# Mutating a nanobody against a Haemophilus phage HP1 protein

The starting design is a 121-residue nanobody (VHH) that sits across helices and adjoining loops of its target, the uncharacterized 11.3 kDa protein in the lys 3' region of Haemophilus phage HP1. All structures and binding outcomes described here are computed, not measured.

Target: MEKTQAQSLLEKLTGNLKDSVTLNVAGVDFTFIRDNAAYDQMLNDIESNNKVTPIKDYLLAIVAREQKEALLEIIHVPTLAAQLAAKVNEVFVPEIQITVKN

Starting design: QVQLQESGGGLVQPGGSLRLSCAASGGTSSFLSMSWVRQAPGEGREWVSSILWGNGKTFYADSVKGRFTIARDNVKNTLYLLMDSLKSDDTAVYYCAKDPLSGDDFGPSHWGQGTQVTVSS

Co-folded model of the target and the binder:
Amino acid sequence: MEKTQAQSLLEKLTGNLKDSVTLNVAGVDFTFIRDNAAYDQMLNDIESNNKVTPIKDYLLAIVAREQKEALLEIIHVPTLAAQLAAKVNEVFVPEIQITVKN
Amino acid sequence: QVQLQESGGGLVQPGGSLRLSCAASGGTSSFLSMSWVRQAPGEGREWVSSILWGNGKTFYADSVKGRFTIARDNVKNTLYLLMDSLKSDDTAVYYCAKDPLSGDDFGPSHWGQGTQVTVSS
Repeated sequence: MEKTQAQSLLEKLTGNLKDSVTLNVAGVDFTFIRDNAAYDQMLNDIESNNKVTPIKDYLLAIVAREQKEALLEIIHVPTLAAQLAAKVNEVFVPEIQITVKN
Repeated sequence: QVQLQESGGGLVQPGGSLRLSCAASGGTSSFLSMSWVRQAPGEGREWVSSILWGNGKTFYADSVKGRFTIARDNVKNTLYLLMDSLKSDDTAVYYCAKDPLSGDDFGPSHWGQGTQVTVSS
């Protein structure tokens, strides 16, 4: 079965992307599931007077459902939500080369 | 693994302008945000401005609104701070930082070495 140009491009764009990532937080593993719509919602919800809560909501929305209560217990530790989101983004947000062709 | 390098600081008179740059190595697509933070002698760090990397939304401290502009260049992986109408109170070392959005959320993970801005007559 021969791949189309579109299938080859999709594989190139996603070849290093995972559908999940597991992060070790002080000896406890949390697994996060890719949800690109939740990521977009997080960015849209961040405002001048509400910057950290959308990040926490995003992480709670994408963590494995059986771990949501455990994450709730720690997500309010200062800087933790931002640090977790940064690590999740290293896995879920690809670097894509886009250039203007002249 | 990410390295940040600030530049563009200097000595200016009150009312003057400067543009700071922060070059990020290793790609920036995964960044949540980038921020400018400053520290005056004998004081703690003060958040100045942030930009969300994914959509370009900007945020400013009240002390700099209307005078400072944060911008990004995703092709060059560079963060900018255009500072206009500078005051003596803006004198500080300016740092760029990856991912925290406010002073309470700043961790030590990714900071530059800073660039000195001095506003004096």

Numbering is sequential along each chain and follows no antibody scheme. In the binder's CDR1, Thr28 and Ser29 hydrogen-bond to target Glu95, Ser30 rests against target Asn89 and Glu90, and Leu32 meets target Met42 and Ile55. In CDR2, Leu52 and Phe59 cover target Ile46, Asn55 and Lys57 bond to the nearby target backbone, and Lys57 forms a salt bridge with target Glu47. From CDR3, Leu101 leans on target Lys51.

## Round 1: Leu52Phe

The interaction made by the Leu52Phe variant is predicted to lose strength against the starting design. Leu52 lies against target Ile46, whereas with phenylalanine the binder cannot be placed reliably. The larger, rigid ring probably fits poorly in a space that suits a branched aliphatic chain. Leucine stays.

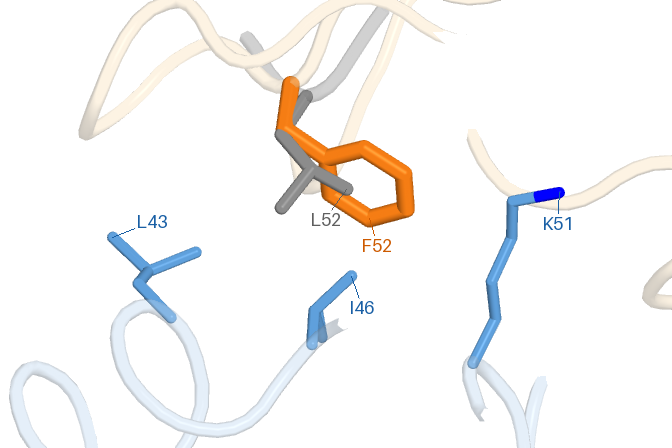
Leu52Phe, with the old side chain in gray, the new one in orange, and target Leu43, Ile46 and Lys51 in blue. Each close-up shows one of several predicted models, with close polar atoms joined by dashes; some don't hold up in repeat predictions, and the text doesn't count them.

## Round 2: Thr28Asn + Asn55Gln

Thr28Asn + Asn55Gln lowers this binder's predicted affinity. Beforehand, the Thr28 backbone bonds to target Glu95, and Asn55 to the backbone of target Leu43. Afterward, the binding mode is uncertain. Glutamine's extra methylene may misplace the amide, but either mutation could be responsible, and both are dropped.

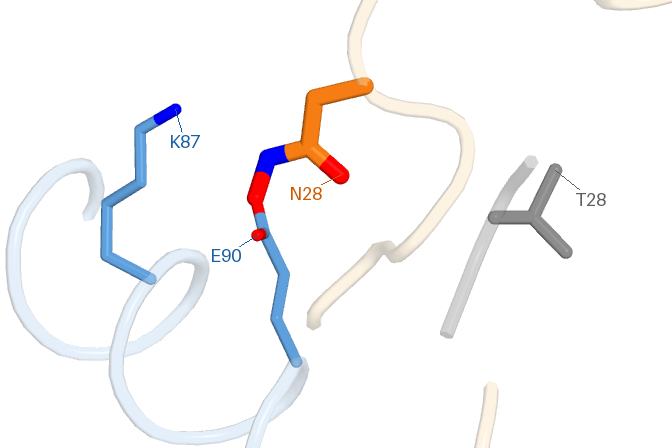
Thr28Asn near target Lys87 and Glu90, with the old binder laid onto the new pose.

## Round 3: Ser29Ala + Pro108Ile

Ser29Ala + Pro108Ile appears to help modelled binding and becomes the best design so far. Ala29 gives up serine's side-chain hydrogen bonds to target Pro94 and Glu95 but keeps its backbone bond and packing with Glu95. Binder Ser30 loses touch with target Glu90, and neither residue at CDR3 position 108 makes a lasting contact. The contacts do not explain the gain, and this pair cannot show which mutation supplies it.

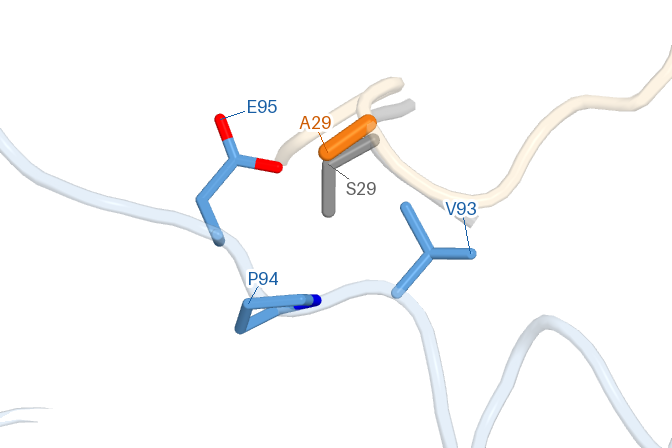
Ser29Ala beside target Val93, Pro94 and Glu95.

## Round 4: Ser30Gly + Phe106Leu

The net prediction for Ser30Gly + Phe106Leu is essentially unaffected binding, so the pair is not adopted. Position 30 trades its contacts with target Asn89 for a backbone-to-backbone bond with target Val93, while position 106 stays disengaged. Binder Lys57 replaces Asn55 in bonding to target Leu43, which loses its contact with binder Leu52. These exchanges may roughly cancel.

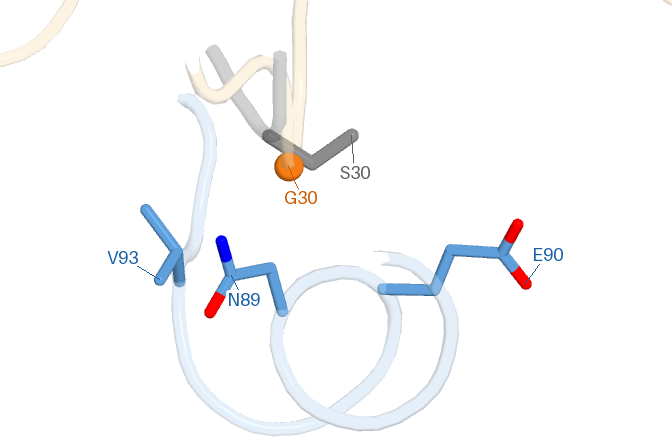
Ser30Gly with target Asn89, Glu90 and Val93.

## Round 5: Ala29Ser + Ser109Ala

With Ala29Ser + Ser109Ala, the computed interaction weakens relative to the best design so far, and neither mutation is kept. The restored serine hydrogen-bonds to target Val93, Pro94 and Glu95, while position 109 has no stable partner before or after. Binder Leu101 moves from target Ile46 to Ile55. Added hydrogen bonds need not help, because a polar group must give up bonds to water to form them.

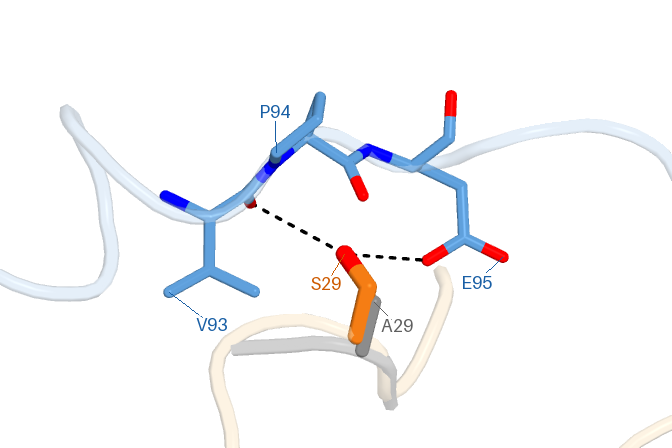
Ala29Ser next to target Val93, Pro94 and Glu95.

## Round 6: Leu101Trp

Leu101Trp leaves the expected affinity about unchanged and is set aside. Tryptophan covers target Ile46 and Lys51 as leucine does, but the backbone hydrogen bond to Lys51 disappears. Binder Ser30 and Pro100 gain packing, while Leu52 and Asn55 release target Leu43. The site seems to tolerate a large nonpolar ring without rewarding it.

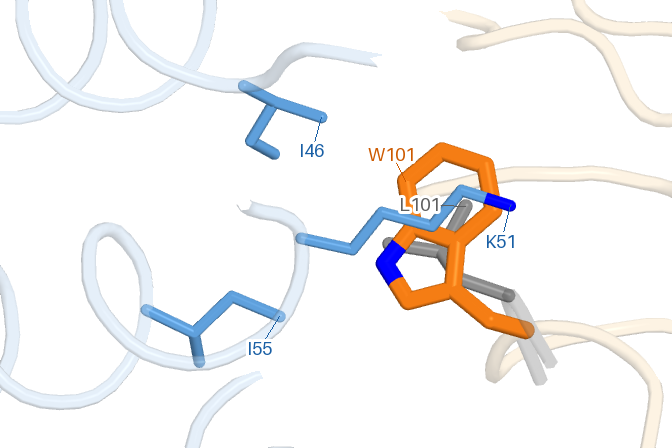
Leu101Trp among target Ile46, Lys51 and Ile55.

## Round 7: Gly27Asn + Asp104Leu

Gly27Asn + Asp104Leu seems to hurt predicted binding and is not carried forward. Position 27 only grazes target Glu95 in either form. Asp104 brushes target Thr79, whereas Leu104 settles against target Lys51. Although other packing also appears, binder Thr28 and Ala29 lose their backbone bonds to target Glu95, which may outweigh it.

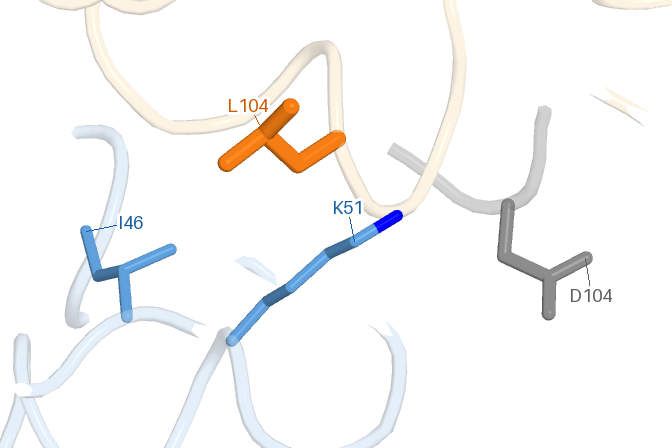
Asp104Leu near target Ile46 and Lys51, with the old binder superposed on the new pose.

## Round 8: Lys57Trp + Phe59Glu

The computed result of Lys57Trp + Phe59Glu is far poorer binding, and the pair is discarded. Lys57 bonds to the backbone of target Asn44 and Ile46 and pairs with Glu47, while Phe59 spans target Ile46, Glu47, Ser48 and Lys51. The variant finds no convincing placement. Removing a positive charge and adding a negative one beside target Glu47 is plausibly costly, as is losing the phenyl ring.

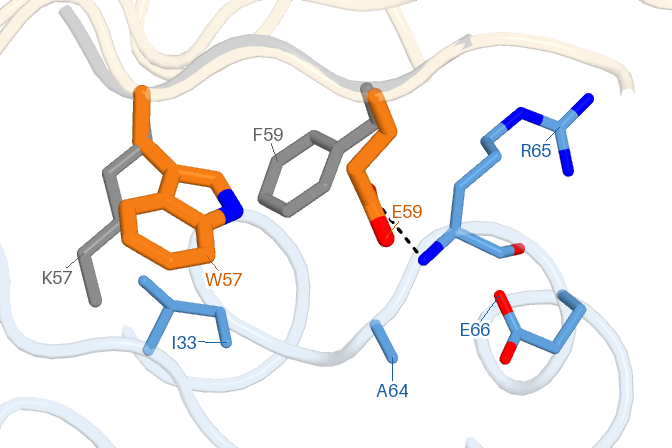
Lys57Trp + Phe59Glu with target Ile33, Ala64, Arg65 and Glu66, the old binder overlaid on the new pose.

## Round 9: Ser33Ala + Gly103Asp

The Ser33Ala + Gly103Asp variant gains predicted strength over the best design so far and replaces it. Neither position 33 in CDR1 nor position 103 in CDR3 engages the target steadily, before or after, so the contacts offer no explanation. An effect on loop shape is possible, since replacing glycine restricts the backbone, but neither mutation is tested alone.

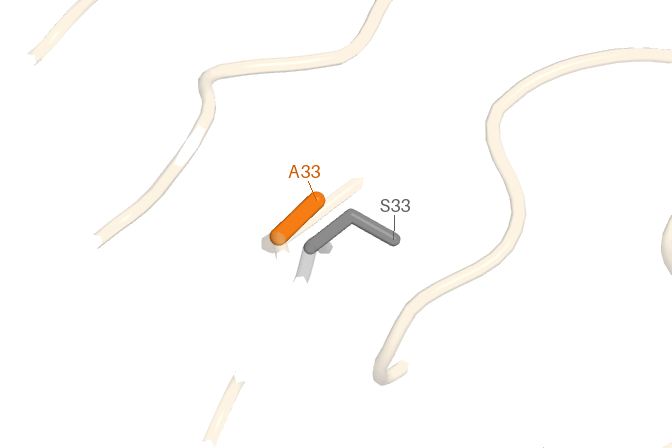
Ser33Ala, with no target residue close enough to be drawn.

## Round 10: Phe106Leu

Phe106Leu raises the modelled affinity slightly and is carried forward. Position 106 still makes no persistent contact, but nearby binder Ile108 now lies against target Thr79 and Ala82. The smaller side chain may let CDR3 settle closer. In round 4, the accompanying Ser30Gly or the different background could have hidden so small a benefit.

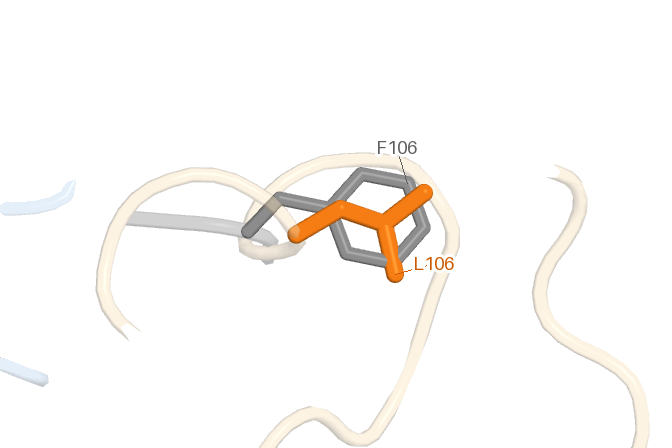
Phe106Leu, with no target residue near enough to show.

## Round 11: Ala29Ser + Pro100Leu

Ala29Ser + Pro100Leu appears to harm computed binding, so both are dropped. Serine again adds hydrogen bonds to target Pro94 and Glu95, while position 100 has no steady contact in either form. Binder Thr28 loses its bond to target Glu95, Asn55 its bond to target Leu43, and Leu101 its contact with target Ile46. The resemblance to round 5 casts suspicion on serine without isolating it.

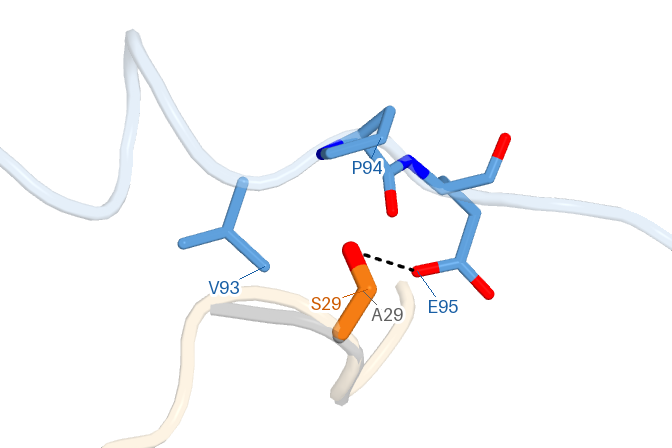
Ala29Ser alongside target Val93, Pro94 and Glu95.

## Round 12: Gly27His + Leu101Gln

For Gly27His + Leu101Gln, the prediction is much poorer binding, and the pair is rejected. His27 reaches target Glu90 and Glu95, but Gln101 abandons target Ile46 and Lys51 for Thr79. The binder shifts, and CDR2 loses bonds to target Leu43 and Asn44, along with the contact between Phe59 and target Ile46. A polar amide is probably a poor substitute for leucine on this nonpolar patch, though histidine may also drive the shift.

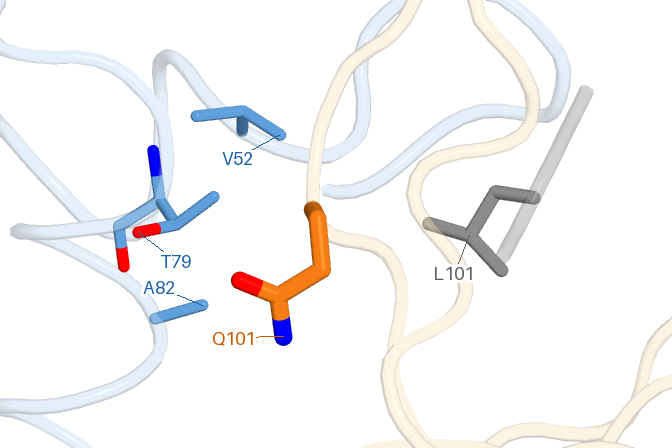
Leu101Gln near target Val52, Thr79 and Ala82, with the old binder laid onto the new pose.

## Round 13: Asn55Ser + Ile108Pro

The interaction made by Asn55Ser + Ile108Pro is expected to be far weaker than that of the best design so far, which stands. Asn55 bonds to the backbone of target Leu43, and Ile108 covers target Thr79, Ala82 and Gln83. Without them, no dependable arrangement emerges. Serine may be too short for the bond, and proline may offer too little surface for the packing.

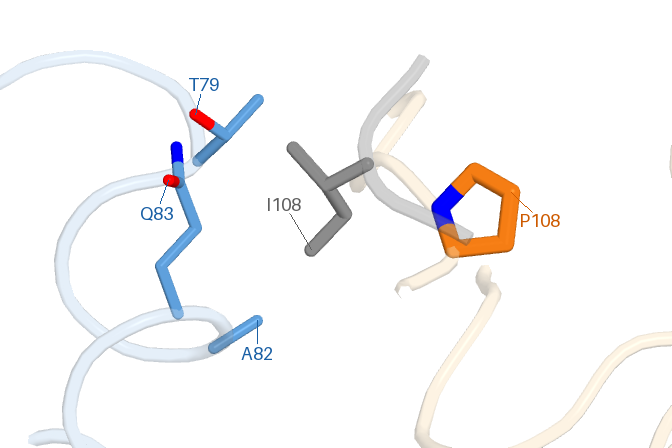
Ile108Pro with target Thr79, Ala82 and Gln83.

## Round 14: Leu101Tyr

Leu101Tyr reduces the binder's predicted affinity, so leucine is retained. Tyrosine keeps the contacts with target Lys51 and adds a bond to its backbone, but lies against target Ile55 instead of Ile46. Binder Ile108 also loses target Ala82. Because the larger tryptophan is tolerated in round 6, uncovering target Ile46 or introducing a hydroxyl is a likelier cause than bulk.

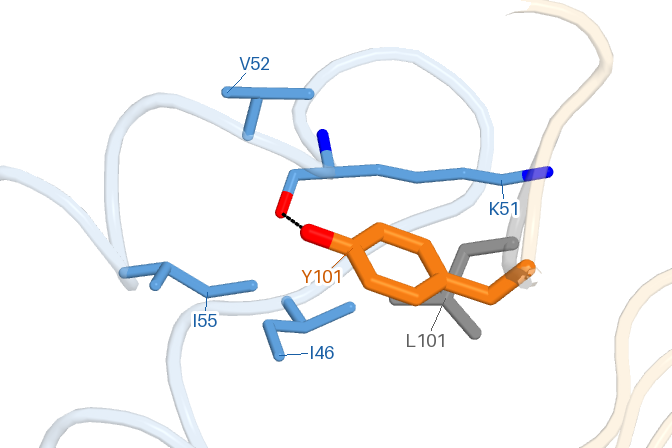
Leu101Tyr among target Ile46, Lys51, Val52 and Ile55.

## Round 15: Thr28Arg + Leu32Tyr

Thr28Arg + Leu32Tyr seems to hurt modelled binding severely and is not kept. Arg28 loses the backbone bond to target Glu95 and only skims that residue and target Leu17. Tyr32 keeps target Ile55 and adds Ala86. Despite new hydrogen bonds from binder Gln1 and Ser30, packing is lost at Ala29, Ser30 and Leu101. The larger side chains may unseat CDR1, though their effects cannot be separated.

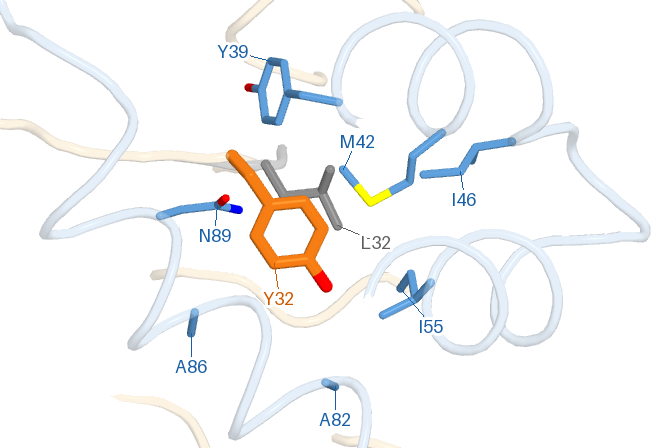
Leu32Tyr with target residues including Tyr39, Met42, Ile55 and Ala86.

## Round 16: Ala29Ser

The predicted outcome of Ala29Ser alone is poorer binding, and alanine stays. Serine bonds to target Val93, Pro94 and Glu95, yet binder Thr28 loses its bond to target Glu95, Leu32 leaves target Ile55, and Lys57 loses its salt bridge. This isolates the preference for alanine suggested by rounds 3, 5 and 11. Satisfying the hydroxyl may pull the binder away from more useful contacts.

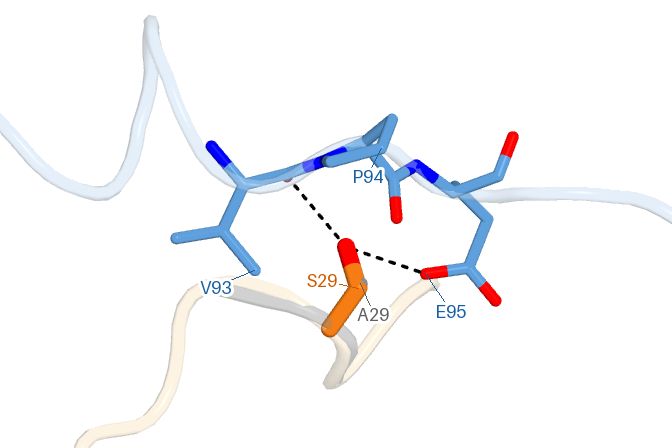
Ala29Ser facing target Val93, Pro94 and Glu95.

## Round 17: Lys57Tyr + Leu101Phe

The Lys57Tyr + Leu101Phe variant loses a great deal of computed strength against the best design so far and is discarded. Lys57 and Leu101 both engage target Ile46 and its loop, and with both replaced the binder has no well-defined position. As in round 8, an aromatic residue at position 57 cannot form the salt bridge to target Glu47, although Phe101 may share responsibility.

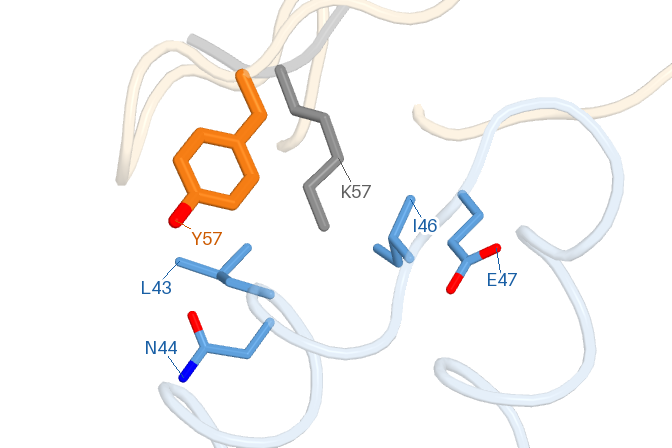
Lys57Tyr with target Leu43, Asn44, Ile46 and Glu47.

## The final design

The best design overall comes from round 10 and carries Ser29Ala + Ser33Ala + Gly103Asp + Phe106Leu + Pro108Ile. It is predicted to bind far better than the starting design, with moderate confidence in the modelled interface.

Final design: QVQLQESGGGLVQPGGSLRLSCAASGGTASFLAMSWVRQAPGEGREWVSSILWGNGKTFYADSVKGRFTIARDNVKNTLYLLMDSLKSDDTAVYYCAKDPLSDDDLGISHWGQGTQVTVSS

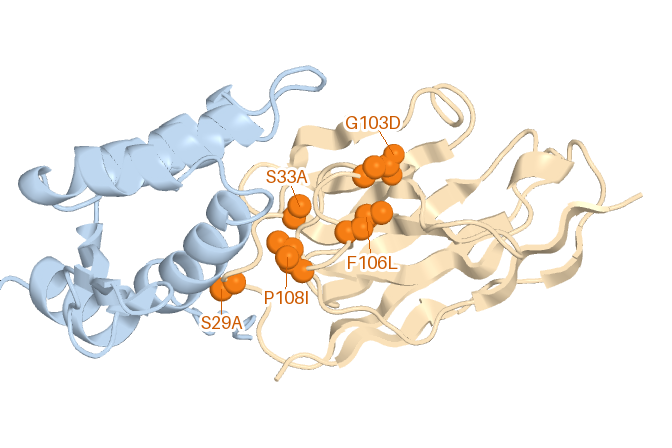
The whole final complex, with the target in pale blue, the binder in pale orange, and side chains that differ from the start as orange spheres.

## What this target wants from a binder

The predictions favor nonpolar cover for target Ile46 and Lys51, supplied by binder Leu52, Phe59 and Leu101. Beside that patch, they favor a short amide at position 55 for the target backbone and a positive hydrogen-bond donor at 57 for target Glu47. A branched nonpolar residue at 108 suits target Thr79, Ala82 and Gln83, with slight help from leucine at 106. The evidence for positions 55, 57, 59 and 108 comes only from paired mutations, as does the unexplained benefit of Ala33 with Asp103.

In CDR1, the predictions favor compact residues: Thr28 and Ala29 hold target Glu95 through their backbones, while Leu32 meets target Ile55. The clearest substitutions to avoid are serine at 29, phenylalanine at 52 and tyrosine at 101. Pairs that put an aromatic ring at 57, glutamine at 101, or bulky residues at 28 and 32 fare far worse still. Across these models, extra hydrogen bonds repeatedly fail to pay when established contacts are lost to make them.